Scientist: Our target is the ferredoxin subunit of a non-heme iron oxygenase from a Chloroflexaceae bacterium: MSPVRVASVADVPEGSAHTVEVNGHTIVIVHAGGAFYALDNTCSHADASLGEGEVDSDEMTIECPLHGSLFSLETGKPRTLPAYEPVATYPVTIENGELFVEYSD

The starting binder is a nanobody, numbered sequentially along its chain: QVQLQESGGGLVQAGGSLRLSCAGSGRFADAQTIAWFRQAPGKEREFVSSIIREIGKPVYRDSVKGRFTIARDNAANAVYLQMNSLKPEDTAVYYCAAIISIPLRTYWGQGTQVTVSS

This is the structural model for those sequences.
Amino acid sequence: MSPVRVASVADVPEGSAHTVEVNGHTIVIVHAGGAFYALDNTCSHADASLGEGEVDSDEMTIECPLHGSLFSLETGKPRTLPAYEPVATYPVTIENGELFVEYSD
Amino acid sequence: QVQLQESGGGLVQAGGSLRLSCAGSGRFADAQTIAWFRQAPGKEREFVSSIIREIGKPVYRDSVKGRFTIARDNAANAVYLQMNSLKPEDTAVYYCAAIISIPLRTYWGQGTQVTVSS
């Protein structure tokens, strides 16, 4: 698979989330704890956008805005109910100030 | 694999300065980001500063902006945190972290104690 350019570093300030579509699939890019992460945007519990949730740079989590489940940015695993299944995560690389995601169906 | 070693911590009076070093081995040069976190007794670990390895772009927690400076030395596989105008609130164990993208994983050092007396 080839990496897909999804955003510039400047588009995603520390503590923020940025949603993009890759091949019709919505991914959220999160800048937290000094690093960039990519996850499926749809919460595993409900049809909600993680990209609209709060980012915690200290704990490296993102919160589902509908039910408040906290997801680990590194693993995609929920830390709190009601979500109990992970969301998919994708590698993010940086080249020339641009963010790339290794996405595959 | 990545191994990280922090150094440069110690006891300093308020208003003083310390320079922390993070030396890495293995895949340290492949890291997306090198970051500093800190944890005070009885508190949660918190982000302090980071540097994006490829472009050298620094990021700072608001409470340390203007006082702390992060810098990289790619030839030495090292990152430094210059801490000026230190306050008692800066007292914590400081951890270096290396974030590797492929496979996605964060490697942590053992930590170095910084103590700022009033």

How does it sit?

Colleague: All structures and binding effects here are computed, not measured. The binder's CDR1 meets the target backbone, with Gln32 hydrogen-bonding to target Phe36 and Val92, and Thr33 to target Gly34. CDR2 lies against target Glu14, Phe36 and Ile94 to Asn96, while CDR3 reaches target Ala35, Tyr37, Glu74 and Pro91 to Thr93. Framework Arg61 forms a salt bridge with target Asp58.

Scientist: Is a variant with I100F, L104P and R105G, all in CDR3, a downgrade from the start?

Colleague: No, it is predicted to be essentially a lateral move. Binder Leu104 rests on target Tyr37 and Glu74, whereas proline only grazes target Pro91. Binder positions 100 and 105 make little or no contact either way, and binder Glu54 loses hold of target Glu95 and Asn96. The starting design remains the current lead.

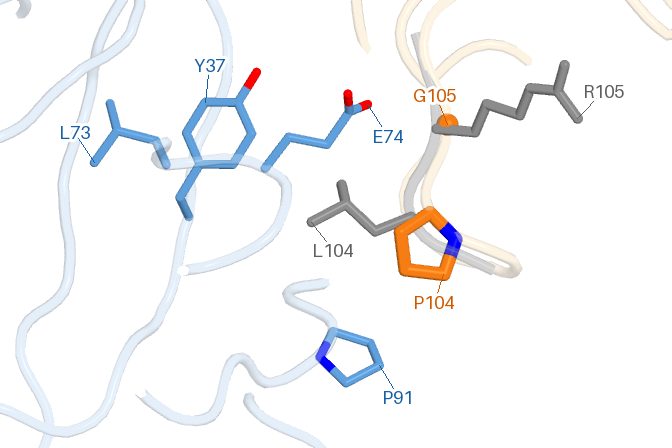
L104P and R105G near target Tyr37, Glu74 and Pro91, with old side chains gray, new ones orange and target residues blue. Here and below, any dashes link polar atoms that lie close in one sampled model; some don't hold up in repeat predictions, and the text doesn't count them.

Scientist: Do T33F and I102M weaken or strengthen the association?

Colleague: They weaken predicted binding greatly, leaving no reliable pose. Binder Thr33 fits against target Gly34 and Ala35, where a phenyl ring probably lacks room. However, binder Ile102 on target Pro91 and Thr93 changes too, so either could be responsible.

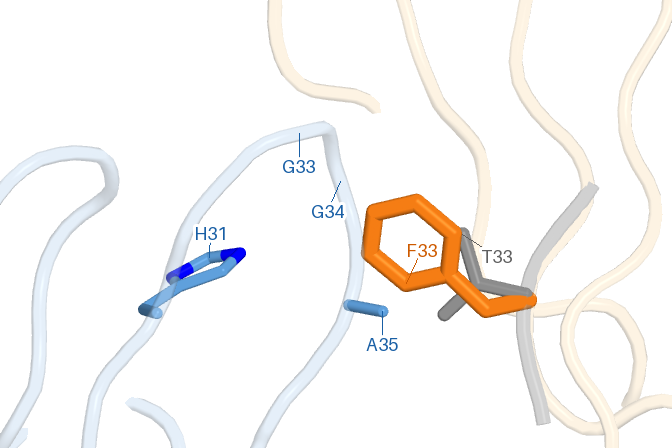
T33F overlaid on the earlier pose, near target Gly34 and Ala35.

Scientist: Summarise the binding consequence of A35Q, L104H and R105K.

Colleague: Sharply reduced predicted binding, with no dependable placement. Binder Ala35 in CDR1 just reaches target Gly33, so glutamine may crowd it. Histidine puts a polar ring where binder Leu104 meets target Tyr37 and Glu74, while lysine keeps the charge at 105.

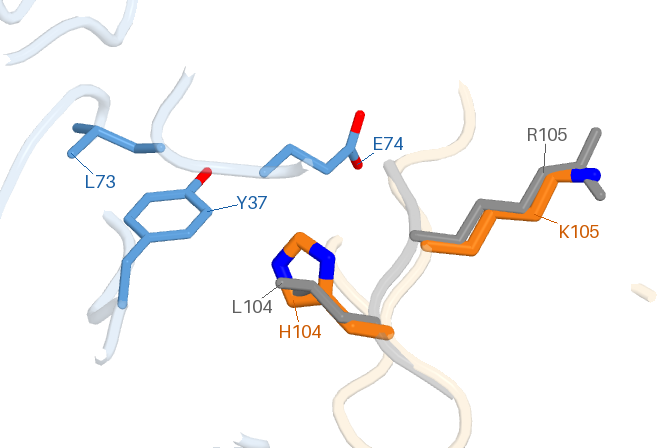
L104H and R105K overlaid on the earlier pose, near target Tyr37 and Glu74.

Scientist: Would A35T, I99F and S101D be a downgrade?

Colleague: Yes, a large predicted one, and the pose becomes uncertain. In the current lead, binder Ala35, Ile99 and Ser101 meet target Gly33, Ala35 and the Val92 backbone, respectively. All three grow, which may overfill the site, and aspartate cannot donate a hydrogen bond as serine can.

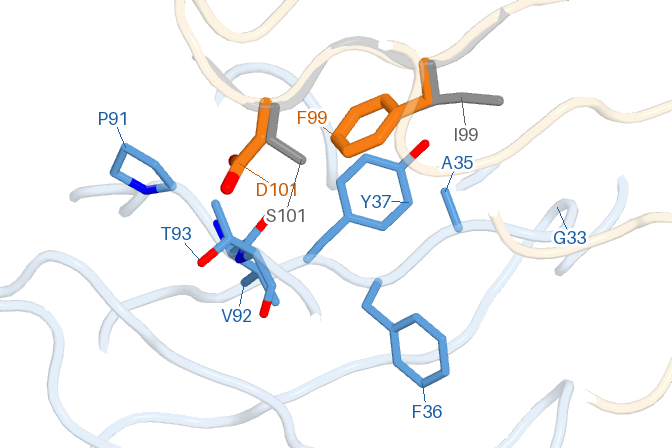
I99F and S101D overlaid on the earlier pose, near target Ala35 and Val92.

Scientist: Is binding weaker or stronger with E54Q, V59R and I102K?

Colleague: Much weaker in the prediction, with no convincing pose. Binder Glu54 in CDR2 lies along target Ile94 and Glu95 and bonds to the Asn96 backbone. Binder Val59 and Ile102 provide compact nonpolar contacts that long, charged side chains may not reproduce, even with acidic target Glu14 beside position 59.

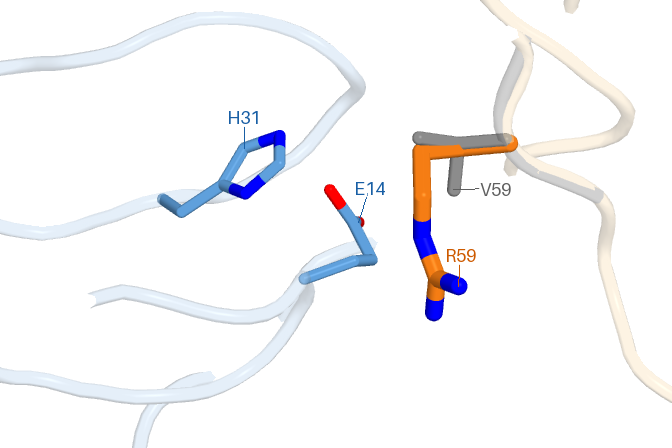
V59R overlaid on the earlier pose, near target Glu14 and His31.

Scientist: What do T33S and E54D do to binding?

Colleague: They reduce predicted binding severely, and the binder docks differently. Its residue 33 leaves target Gly34 and Ala35 for Thr80 and Leu81, while its Asp54 finds no steady partner. Each substitution removes just one carbon, suggesting that the original pose depends on a close fit at one or both positions.

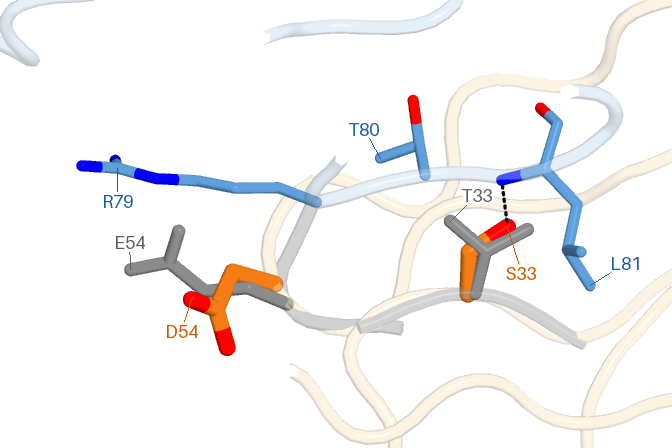
T33S and E54D near target Arg79, Thr80 and Leu81, with the old binder laid onto the new pose.

Scientist: Should A35S, G56S and L104P count as a downgrade?

Colleague: No, as a predicted upgrade, and this variant becomes the current lead. Binder Ser35 adds a hydrogen bond to the backbone of target Gly33, and binder Pro104 trades target Tyr37 and Glu74 for packing on Pro91. Binder Ser56 in CDR2 makes no steady contact. The added bond is a plausible contributor, since L104P also appears in the lateral move, but nothing isolates it.

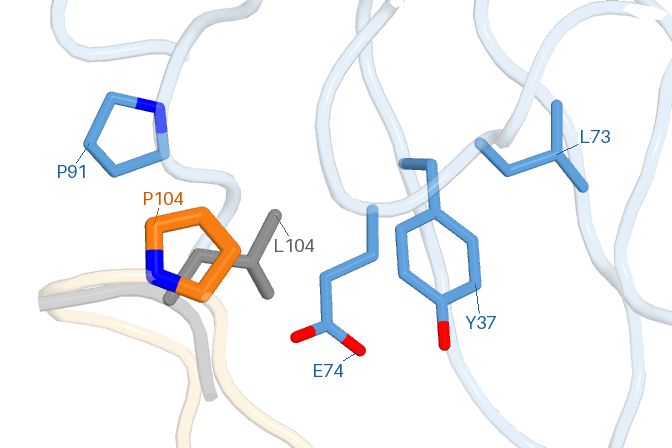
L104P among target Tyr37, Glu74 and Pro91.

Scientist: Do S35T, I52H and S101F strengthen or weaken the association?

Colleague: They are predicted to weaken it greatly, and no pose is trustworthy. Threonine keeps binder Ser35's hydroxyl but adds a methyl beside target Gly33. Binder Ile52 and Ser101, lightly touching target Phe36 and Val92 respectively, both become rings, so crowding is possible at all three sites.

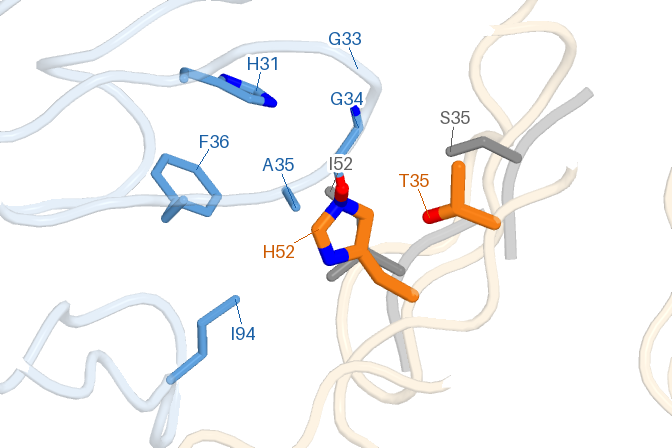
I52H and S35T near target Gly33, Gly34, Phe36 and Ile94.

Scientist: Sum up the effect of S35K, S50T and E54K.

Colleague: Far poorer predicted binding, without a settled pose. Binder Ser35 and Ser50, the latter in CDR2, face target Gly33 and Gly34, where larger residues may keep the backbones apart. The charge also reverses at binder position 54, beside target Ile94.

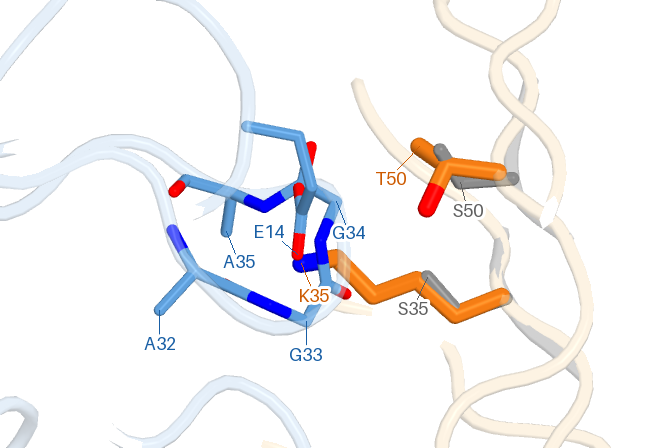
S35K and S50T overlaid on the earlier pose, near target Gly33 and Gly34.

Scientist: Are T33K and E54K a step down?

Colleague: Yes, a steep predicted one, with the docking unresolved. Lysine is probably too long to mimic binder Thr33's bonding and packing at target Gly34. Binder Lys54 might seem suited to nearby target Glu95, but neither variant containing it suggests a benefit.

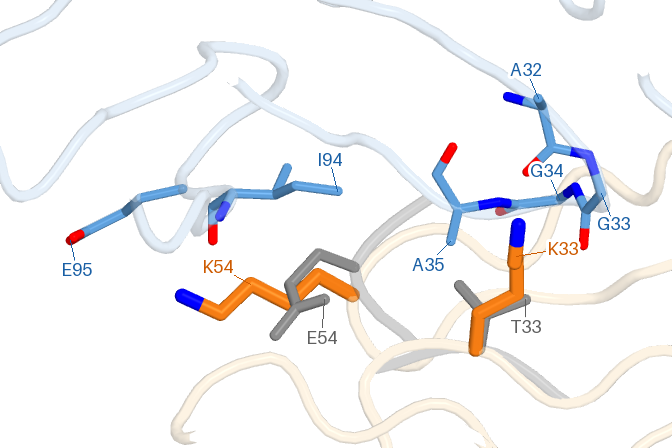
T33K and E54K overlaid on the earlier pose, near target Gly34, Ile94 and Glu95.

Scientist: Do I55T, I102G and R105Y loosen or tighten binding?

Colleague: They loosen it greatly in the prediction, and no clear pose emerges. Binder Ile55 in CDR2 contacts target Val9, and binder Ile102 contacts target Thr93, so shrinking both probably sacrifices nonpolar packing. Tyrosine replaces binder Arg105, which only brushes target Glu74.

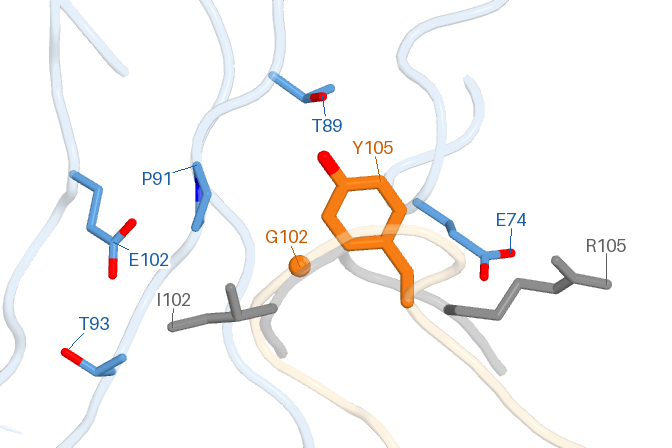
R105Y and I102G near target Glu74, Pro91 and Thr93.

Scientist: What is the binding consequence of I100L and R105S?

Colleague: Enhanced predicted binding, making this the current lead. Binder Ser105 uses its backbone to hydrogen-bond to target Glu74, which the arginine hardly reaches. Binder position 100 has no steady contact before or after. The loop may settle better, though either substitution could cause that.

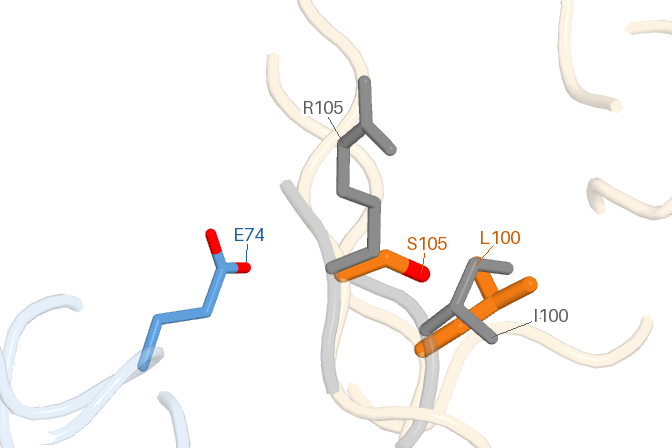
R105S and I100L, with target Glu74.

Scientist: Is the variant with Q32W and V59L a downgrade?

Colleague: Yes, a major predicted downgrade, lacking a credible pose. Binder Gln32 bonds to the backbone of target Phe36 and Val92 and touches Ile94. Its amide can both donate and accept hydrogen bonds, which tryptophan's bulky ring cannot match. Leucine also lengthens binder Val59 against target Glu14, so the cause is not isolated.

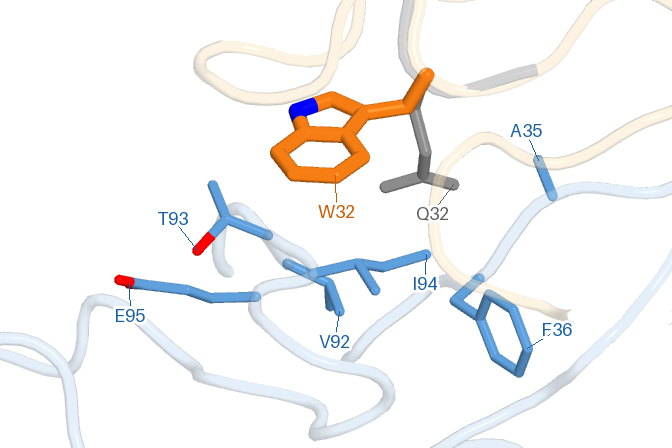
Q32W overlaid on the earlier pose, near target Phe36, Val92 and Ile94.

Scientist: Do S50N and S105E weaken or strengthen the association?

Colleague: They weaken the modelled association greatly, and placement is unreliable. Binder Ser50 sits against target Gly34, perhaps too closely for asparagine. Glutamate at binder position 105 brings negative charge toward its backbone's partner, target Glu74, and may repel it.

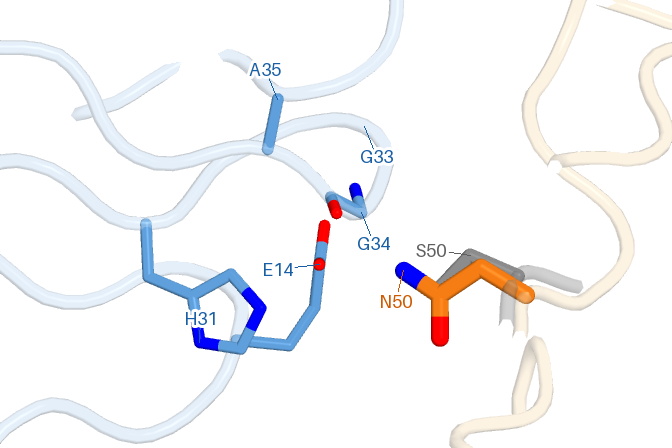
S50N near target Glu14, Gly33 and Gly34.

Scientist: Summarise T33S, E54P and S105D.

Colleague: Greatly reduced predicted binding. Binder Ser33 keeps the bond to target Gly34 but loses threonine's packing on Gly34 and Ala35. Binder Pro54 retains target Ile94 but gives up Glu95 and the backbone bonds to Asn96 and Gly97. Binder Asp105 replaces a hydrogen bond to target Glu74 with like charges close together.

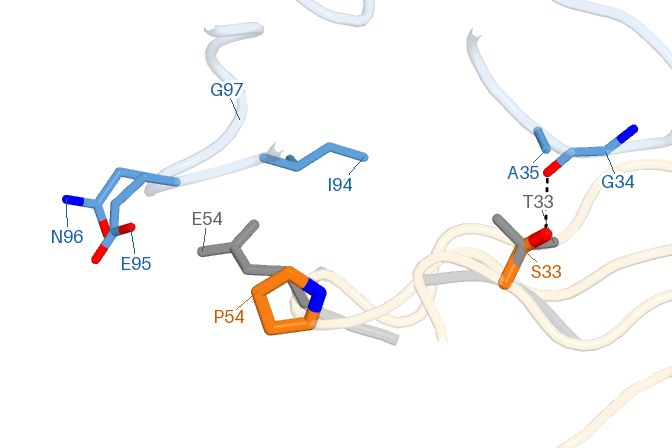
T33S and E54P near target Gly34, Ala35 and Ile94 to Gly97.

Scientist: Would I52L, V59T and S101G set the current lead back?

Colleague: Yes, by a wide predicted margin. Binder positions 52 and 59 still touch target Phe36 and Glu14, but binder Gly101 loses serine's bond to target Val92. Binder Ile102 gains target Pro91, yet binder Gln32, Thr33 and Ser105 lose their links to target Val92, Ala35 and Glu74, respectively. Ser101 may therefore help hold the surrounding interface together.

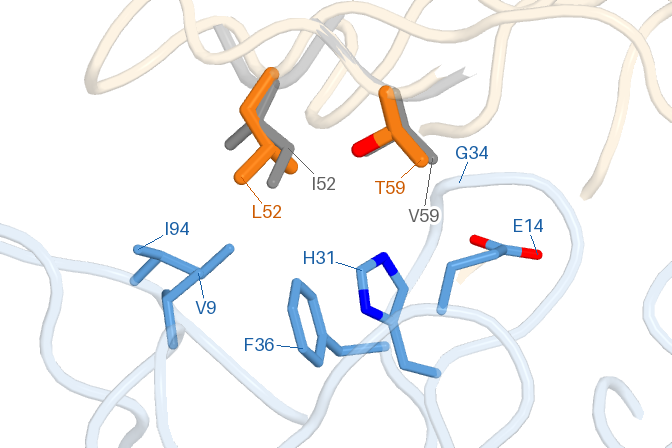
I52L and V59T near target Val9, Glu14 and Phe36.

Scientist: Is the association weaker or stronger with R53W, K57S and S105K?

Colleague: Stronger, as predicted, so this becomes the current lead. The substituted residues' contacts do not explain it: binder positions 53 and 57 in CDR2 have no steady partner before or after, and binder Lys105 only skims target Glu74, losing the backbone bond. Elsewhere, binder Gln32 gains packing on target Ala35 and Phe36, and binder Ile52 on target Val9, suggesting an indirect improvement in fit.

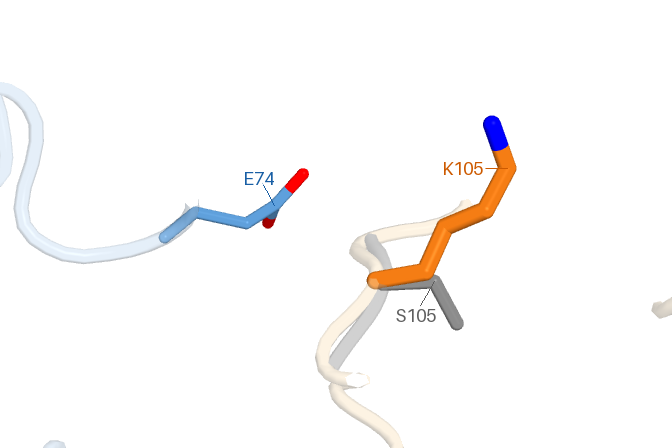
S105K beside target Glu74.

Scientist: How do S50W, E54Y and I99L affect binding?

Colleague: Predicted binding falls sharply, with no secure pose. Tryptophan probably cannot fit where binder Ser50 meets target Gly34. Tyrosine replaces binder Glu54, which touches target Glu95 and bonds to Asn96, and leucine reshapes binder Ile99's contact with target Ala35.

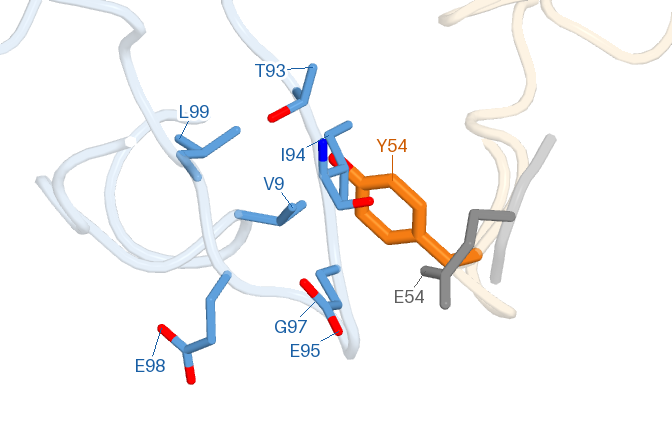
E54Y overlaid on the earlier pose, near target Ile94, Glu95 and Gly97.

Scientist: Are S35N and S101F a downgrade?

Colleague: Yes, a large one in the prediction. Binder Asn35 only grazes target Gly33 and Gly34, and binder Phe101 lies on target Val92 and Thr93, so both serines' hydrogen bonds disappear. Binder Gln32, Ile52 and Ile55 also lose packing on target Ile94, Val9 and Gly97, respectively, as though the added bulk props the surfaces apart.

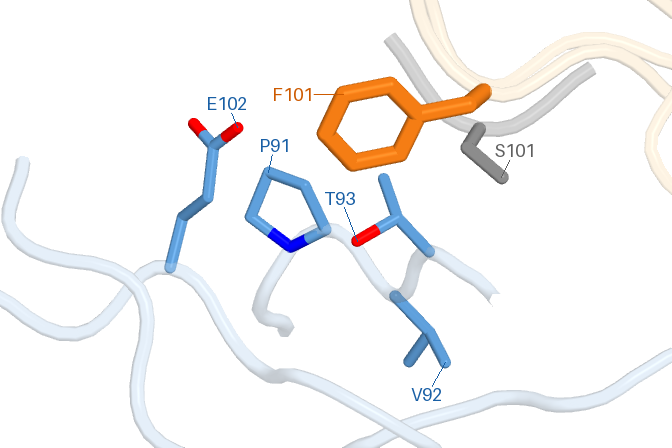
S101F near target Pro91, Val92 and Thr93.

Scientist: Which design comes out best overall?

Colleague: The one carrying A35S, R53W, G56S, K57S, I100L, L104P and R105K, the last by way of serine. It is predicted to bind far better than the start, with a confidently modelled interface: QVQLQESGGGLVQAGGSLRLSCAGSGRFADAQTISWFRQAPGKEREFVSSIIWEISSPVYRDSVKGRFTIARDNAANAVYLQMNSLKPEDTAVYYCAAILSIPPKTYWGQGTQVTVSS

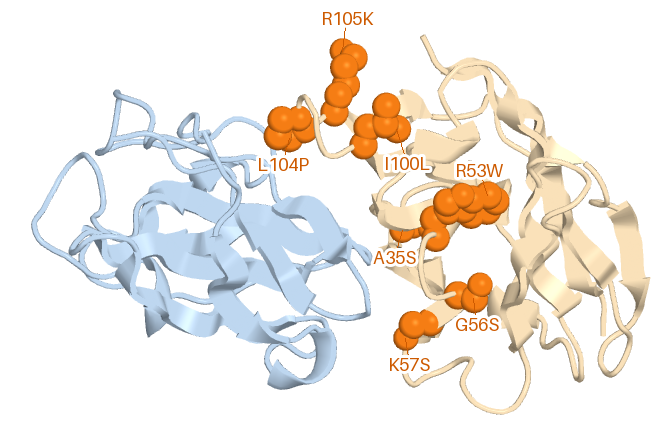
The final complex, with the target pale blue, the binder pale orange and side chains differing from the start as orange spheres.

Scientist: What does this target want from a binder?

Colleague: The predictions favor a close fit to its backbone, although substitutions come in groups, so individual preferences are inferred. Target Gly33 and Gly34 suit small polar partners: binder Thr33, Ser35 and Ser50. Binder Gln32, Ser101 and Glu54 supply hydrogen bonds to the backbone at target Phe36, Val92 and Asn96.

Around these, the predictions favor compact nonpolar packing from binder Ile52, Ile55, Val59, Ile99, Ile102 and Pro104. Binder Arg61 pairs with target Asp58, and binder Thr106 bonds to target Glu74. Binder positions 53, 56, 57 and 100 have room for change, and 105 accommodates serine or lysine.

The changes to avoid are extra bulk against the target's two glycines or Val92, trimming or replacing binder Thr33, Glu54, Ser101 or Ile102, and placing an acidic residue at binder position 105 beside target Glu74.